# Single mutations in a minibinder against a bacterial PIN domain-containing protein

The starting design is a helical minibinder of 69 residues that lays its first and fourth helices against a mostly helical surface of its target, a bacterial PIN domain-containing protein. All structures and binding outcomes described here are computed predictions, and none has been measured.

Target sequence: MAIIIDTNCIANVFSKKSDNHENFEPVLNWILHGKGLMIYGGTKYKQELSKTSKYLPIIRLLKEVGKAVEGCKEDIDKYQKKIEDLRDNKDFDDPHLPAIAIVTRCKLVCSEDTRSIAYVQNGKYYPKGFSTPVYYTSIKNKNLLTDKYIDNSLKPLCKLNKSMSETVSKLLK

Starting binder sequence: NPPDELDLLFQLDALLMPYGGSPDARLERAAEEPEFRAFLEQYRRNPRYARVAREFLEQLREDYERERQ

Computed backbone of the complex, before any changes:
Amino acid sequence: MAIIIDTNCIANVFSKKSDNHENFEPVLNWILHGKGLMIYGGTKYKQELSKTSKYLPIIRLLKEVGKAVEGCKEDIDKYQKKIEDLRDNKDFDDPHLPAIAIVTRCKLVCSEDTRSIAYVQNGKYYPKGFSTPVYYTSIKNKNLLTDKYIDNSLKPLCKLNKSMSETVSKLLK
Amino acid sequence: NPPDELDLLFQLDALLMPYGGSPDARLERAAEEPEFRAFLEQYRRNPRYARVAREFLEQLREDYERERQ
């Protein structure tokens, strides 16, 4: 019940002023009002996220209440290195995404960048028997936002309390 | 392990959250608290962390000024 939000898609999910927010608003609502979790971690992802200064307050609050969950940085970086050693196309700039998916067992990636899909979904980067992640790229994929799958390591509070929900809502404006 | 830049920014945001107004006003009020001084001491000796914090504060200032228009 978790999603990796590609850092270039953060604004689409969290900013109502983004032109493409309507396609990604279901992801935000699933995190805030459903059982959805944002997954992050690893040196590269965290470095990219630190450059999204506008959205850091909302992501910090999500982390505080258990709706944003950090994967093991050491394990993610280790798997990212393995993936970098296997890649044979330098256009694949996102080896951290499969690494996060593997370590956290997250099966869902949120992004607009359709070029990355074929690289991230290449089965050679994944352990035997590991399903490659599926992509949420628009509102047409909203059926992927289900409450049925929760990894045992990712069982946070299911819903925000009223006070935290109000605080988060104010930051979204 | 030393905190990475994201964790530093999360700490800074948490220290500023109780205060409203312009980013400079929020900083002034936060700076009166021992927690904020302890945070500054932790990072004072690392120019990379100071740079990252300055960039975050500048983005807050830009956002504040844009919303006033």

Binder helix 1 supplies most of the interface, running from target Tyr40 and Lys46 to Pro57 and Arg60, while helix 4 sits beside target Ser53. Each candidate carries one mutation and is compared with its parent, the best design so far.

## Gln59 to Val

Mutating binder Gln59 to Val puts the candidate far behind in the prediction. In the parent, this helix 4 glutamine rests against target Ser53; with valine, the binder cannot be placed reliably. A short, branched side chain may lack the reach for this polar contact, and it also suits a helix less well.

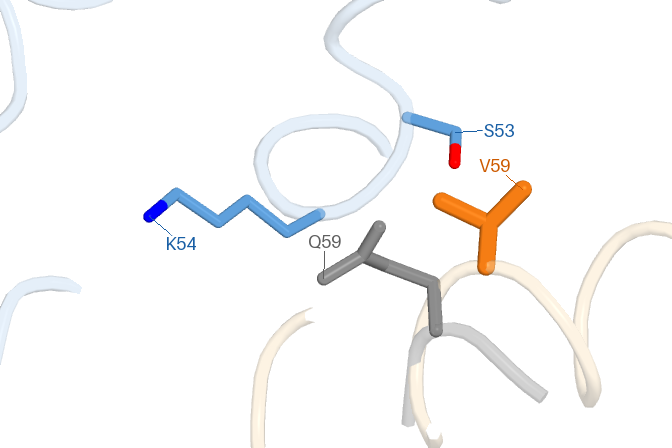
Gln59 to Val, with the old side chain in gray, the new one in orange and target Ser53 and Lys54 in blue. Here and below, any dashes link polar atoms that lie close in one sampled model; a bond that most other predictions lack is treated as absent in the text.

## Met17 to Lys

Predicted affinity decreases sharply when binder Met17 becomes Lys. The methionine, on helix 1, only grazes target Arg60 and Leu61, and the lysine candidate has no dependable pose. A positive charge so near Arg60 is plausibly repelled.

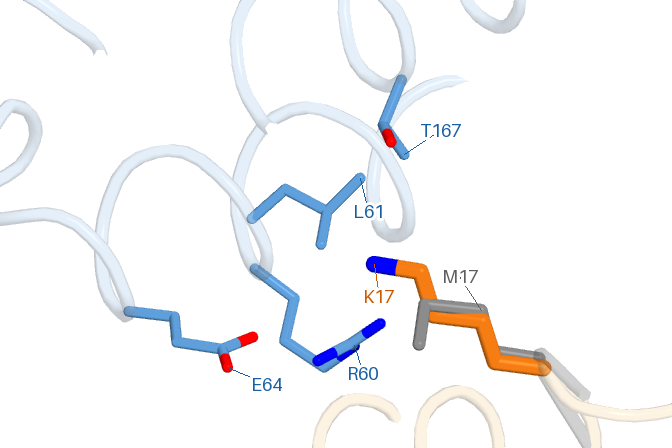
Met17 to Lys, overlaid on the parent's pose, with target Arg60, Leu61, Glu64 and Thr167.

## Asp7 to Trp

The candidate with binder Asp7 mutated to Trp ranks far lower. Asp7, on helix 1, forms a salt bridge with target Lys46, although it also lies near the negative charge of target Glu70. Tryptophan leaves the docking uncertain, perhaps because losing the bridge and adding bulk outweigh any relief from repulsion.

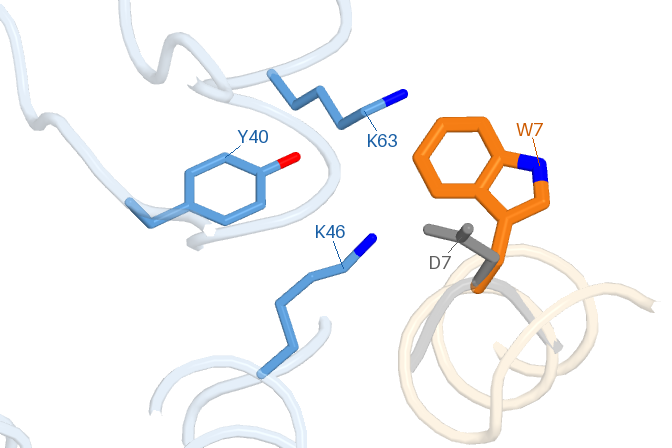
Asp7 to Trp, overlaid on the parent's pose, with target Tyr40, Lys46 and Lys63.

## Asp4 to Glu

Changing binder Asp4 to Glu is predicted to be harmful. From the loop before helix 1, the aspartate lies against target Lys46 and pairs with the charges of target Lys46 and Lys73. Glutamate keeps the charge but yields no well-defined complex, suggesting that its extra methylene puts the carboxylate out of position.

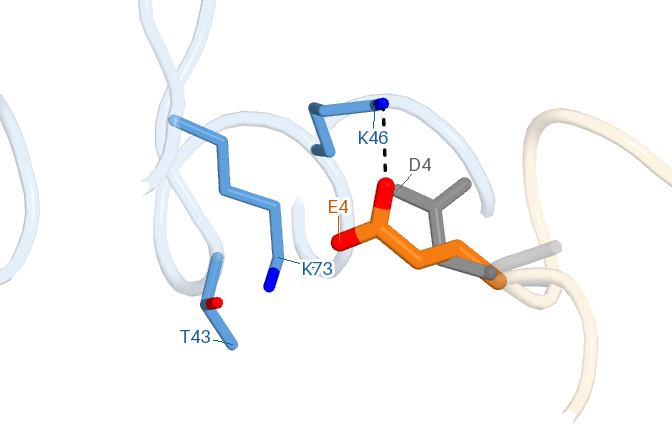
Asp4 to Glu beside target Thr43, Lys46 and Lys73.

## Phe10 to Arg

With Phe10 mutated to Arg, the binder is much less likely to bind, by the model. The ring projects from helix 1 onto target Ile59, Arg60 and Lys63, whose side chains all offer hydrocarbon surface. Arginine gives no settled pose, probably because it gives up aromatic packing and brings positive charge to a basic patch.

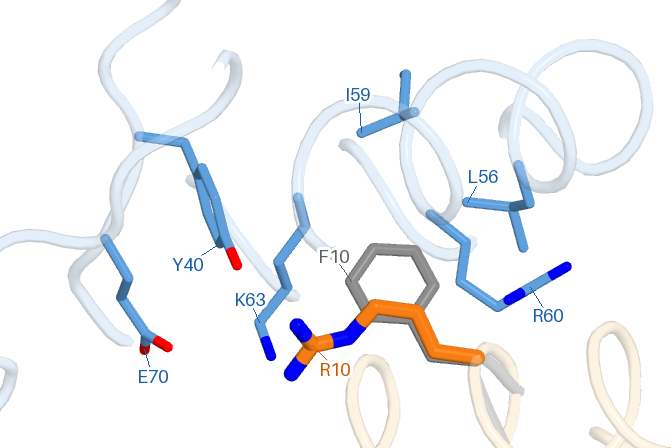
Phe10 to Arg, overlaid on the parent's pose, with target residues including Ile59, Arg60 and Lys63.

## Phe10 to Gln

Binder Phe10 to Gln also comes out far behind in the prediction. No reliable arrangement replaces the ring's contacts with target Ile59, Arg60 and Lys63. Because glutamine is neutral, repulsion alone seems insufficient to explain this position's sensitivity, which points to the lost nonpolar surface.

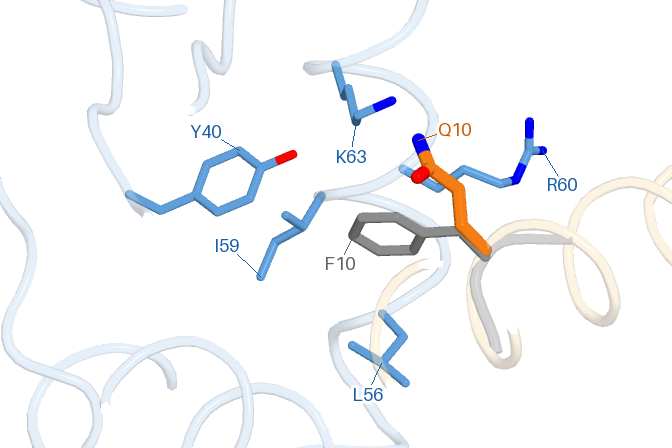
Phe10 to Gln, overlaid on the parent's pose, with target Tyr40, Leu56, Ile59, Arg60 and Lys63.

## Asp13 to Asn

Mutation of binder Asp13 to Asn causes a large decrease in predicted affinity. This helix 1 aspartate nestles against target Pro57 and Arg60 and forms a salt bridge with the arginine. Asparagine has nearly the same shape but no charge, and the binder's placement becomes doubtful, so the ion pair is probably what matters.

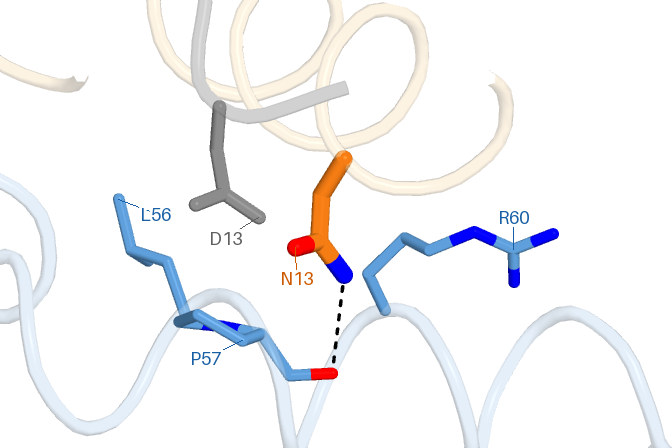
Asp13 to Asn beside target Leu56, Pro57 and Arg60.

## Asp7 to Leu

Binder Asp7 to Leu is predicted to be very harmful. Leucine cannot keep the salt bridge to target Lys46, and no trustworthy complex emerges. Since leucine is smaller than tryptophan and comfortable in helices, the missing charge is the simplest explanation for both results.

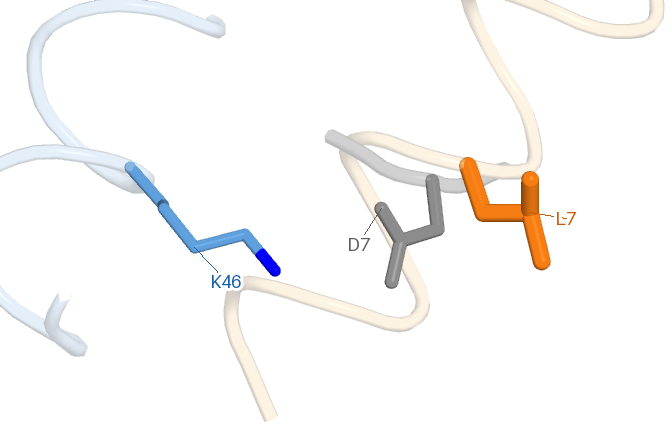
Asp7 to Leu, overlaid on the parent's pose, with target Lys46.

## Phe10 to Asp

The mutation of binder Phe10 to Asp ranks far below the parent. An acid might in principle pair with target Arg60 or Lys63, where the ring sits, but the model finds no convincing pose. Positive, neutral and negative replacements all fare badly, consistent with a need for hydrophobic packing.

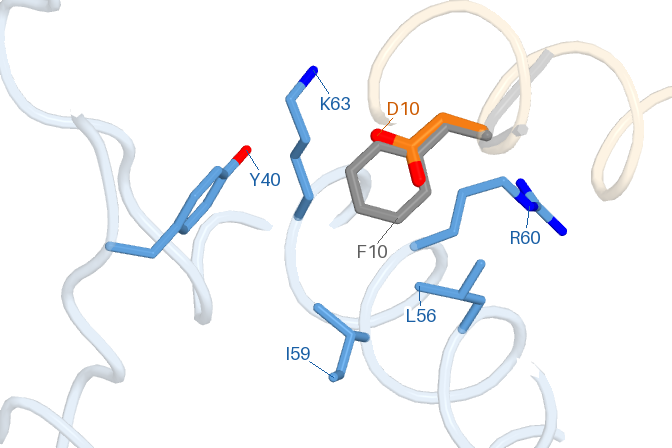
Phe10 to Asp, overlaid on the parent's pose, with target residues including Ile59, Arg60 and Lys63.

## Leu9 to Tyr

Changing binder Leu9 to Tyr makes binding less likely, by the model. The leucine fits against target Ser50 and Leu56 from helix 1, whereas the tyrosine candidate has no secure placement. The larger, more rigid side chain may be hard to accommodate there.

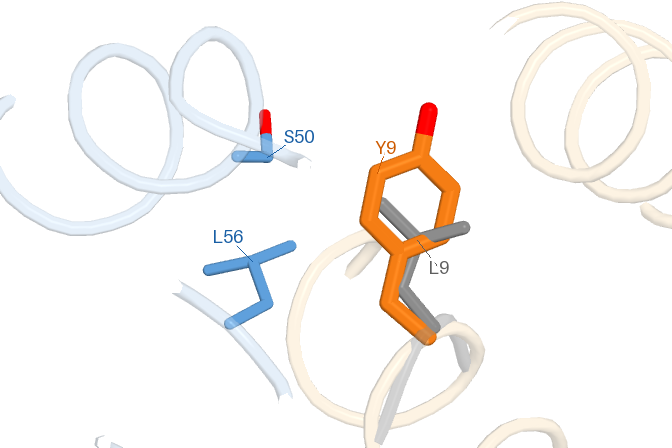
Leu9 to Tyr beside target Ser50 and Leu56.

## Asp4 to Gln

Predicted affinity decreases with binder Asp4 mutated to Gln. The neutral amide cannot form the salt bridges to target Lys46 and Lys73, and the docking is unresolved. Together with the glutamate result, this suggests that the site prefers a short acid.

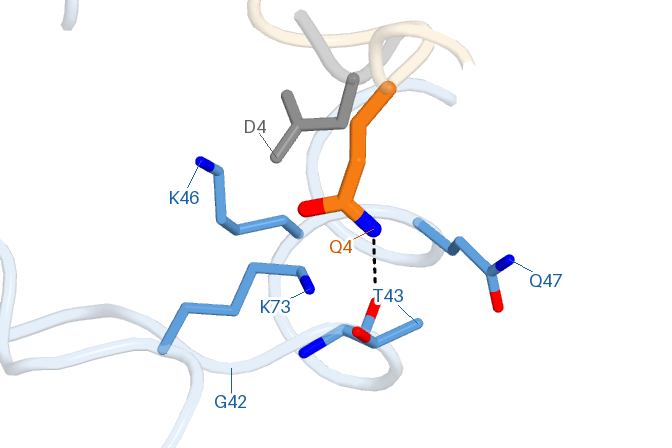
Asp4 to Gln among target residues including Lys46, Gln47 and Lys73.

## Arg66 to Glu

Mutating binder Arg66 to Glu puts the candidate ahead in the prediction. The arginine, on helix 4, holds a positive charge near target Lys54, while glutamate forms salt bridges with target Lys17 and Lys54. Elsewhere, binder Asp63 gains a salt bridge to Lys54, and binder Phe56 now reaches target Pro57. Exchanging repulsion for attraction probably lets helix 4 settle more closely against the target. This candidate becomes the parent.

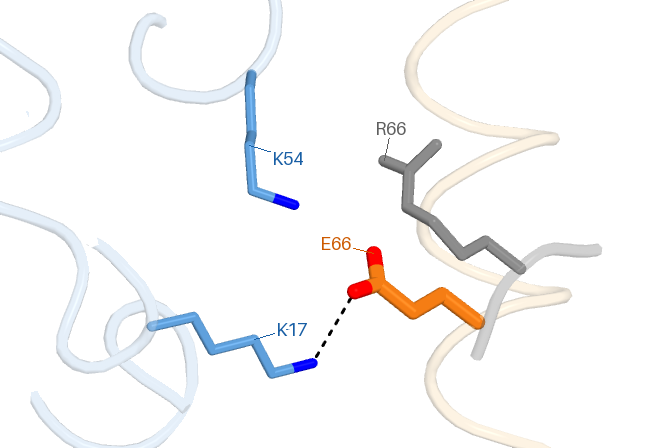
Arg66 to Glu beside target Lys17 and Lys54.

## Gln59 to Val in the Glu66 parent

In the new parent, binder Gln59 to Val again ranks far lower. The glutamine here touches target Lys54 as well as Ser53, and valine once more leaves the pose in doubt. The charge pairing at Glu66 evidently does not compensate for replacing it.

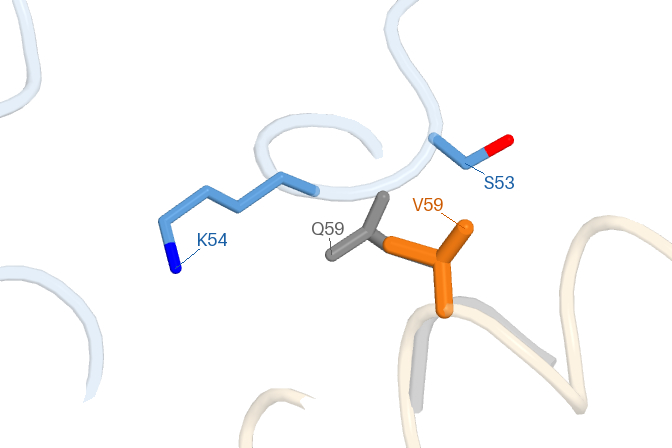
Gln59 to Val, overlaid on the parent's pose, with target Ser53 and Lys54.

## Met17 to Glu

Binder Met17 to Glu is predicted to be strongly harmful. Methionine only brushes target Arg60 and Leu61, and although glutamate might complement the arginine, no credible complex results. As either charge fares badly, methionine's nonpolar character may matter, possibly to the binder's own fold. Its slight target contacts do not explain so large a loss.

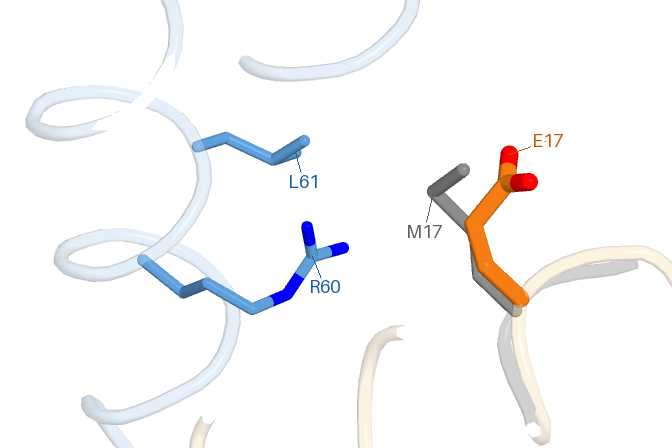
Met17 to Glu, overlaid on the parent's pose, with target Arg60 and Leu61.

## Leu8 to Val

Predicted affinity increases when binder Leu8 becomes Val, and the mutation is kept. Neither side chain at this helix 1 position makes lasting contact with the target. Relative to the parent, binder Leu6 gains packing against target Tyr40, a contact also present in the starting design. A small adjustment of the helix is possible, but the contacts do not establish a cause.

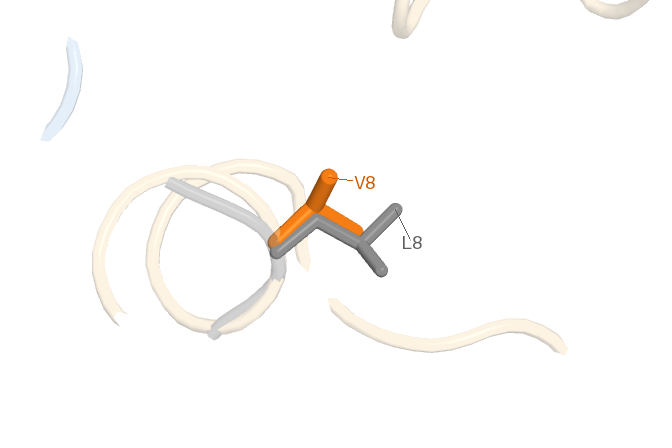
Leu8 to Val, with no target residue near enough to be drawn.

## The final design and the target's preferences

The best design combines Arg66 to Glu with Leu8 to Val. It ranks far higher than the starting design, and its interface is predicted with confidence.

Final binder sequence: NPPDELDVLFQLDALLMPYGGSPDARLERAAEEPEFRAFLEQYRRNPRYARVAREFLEQLREDYEEERQ

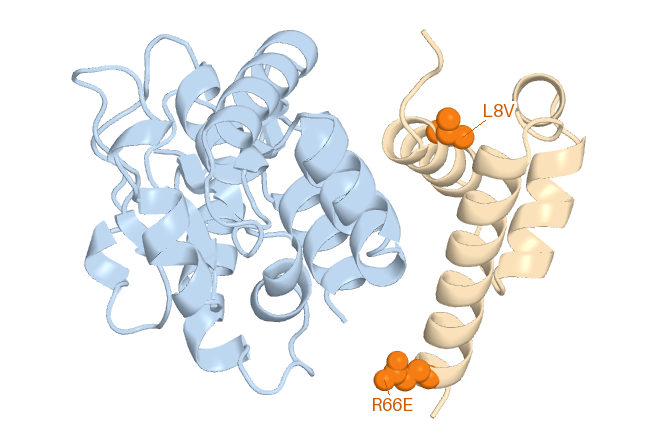
The final complex, with the target in pale blue, the binder in pale orange and the mutated side chains, Val8 and Glu66, as orange spheres.

The predictions favor a hydrophobic center flanked by acids that meet the target's lysines and arginine. Binder Leu6, Leu9, Phe10 and Phe56 provide the packing, with the Phe10 ring over target Ile59, Arg60 and Lys63. Among the binder's acids, Asp4 pairs with target Lys46 and Lys73, Asp7 with target Lys46, and Asp13 with target Arg60. On helix 4 of the final binder, Asp63 pairs with target Lys54 and Glu66 with target Lys17. The model also prefers glutamine to valine at binder position 59 and, for unclear reasons, valine to leucine at position 8.

On the binder, the predictions disfavor positive charge facing this basic surface, removal of the charge at Asp4, Asp7 or Asp13, polar replacements for Phe10, and either charge in place of Met17. Size appears to matter as well, since both a longer acid at position 4 and a bulky ring at position 9 lower predicted affinity.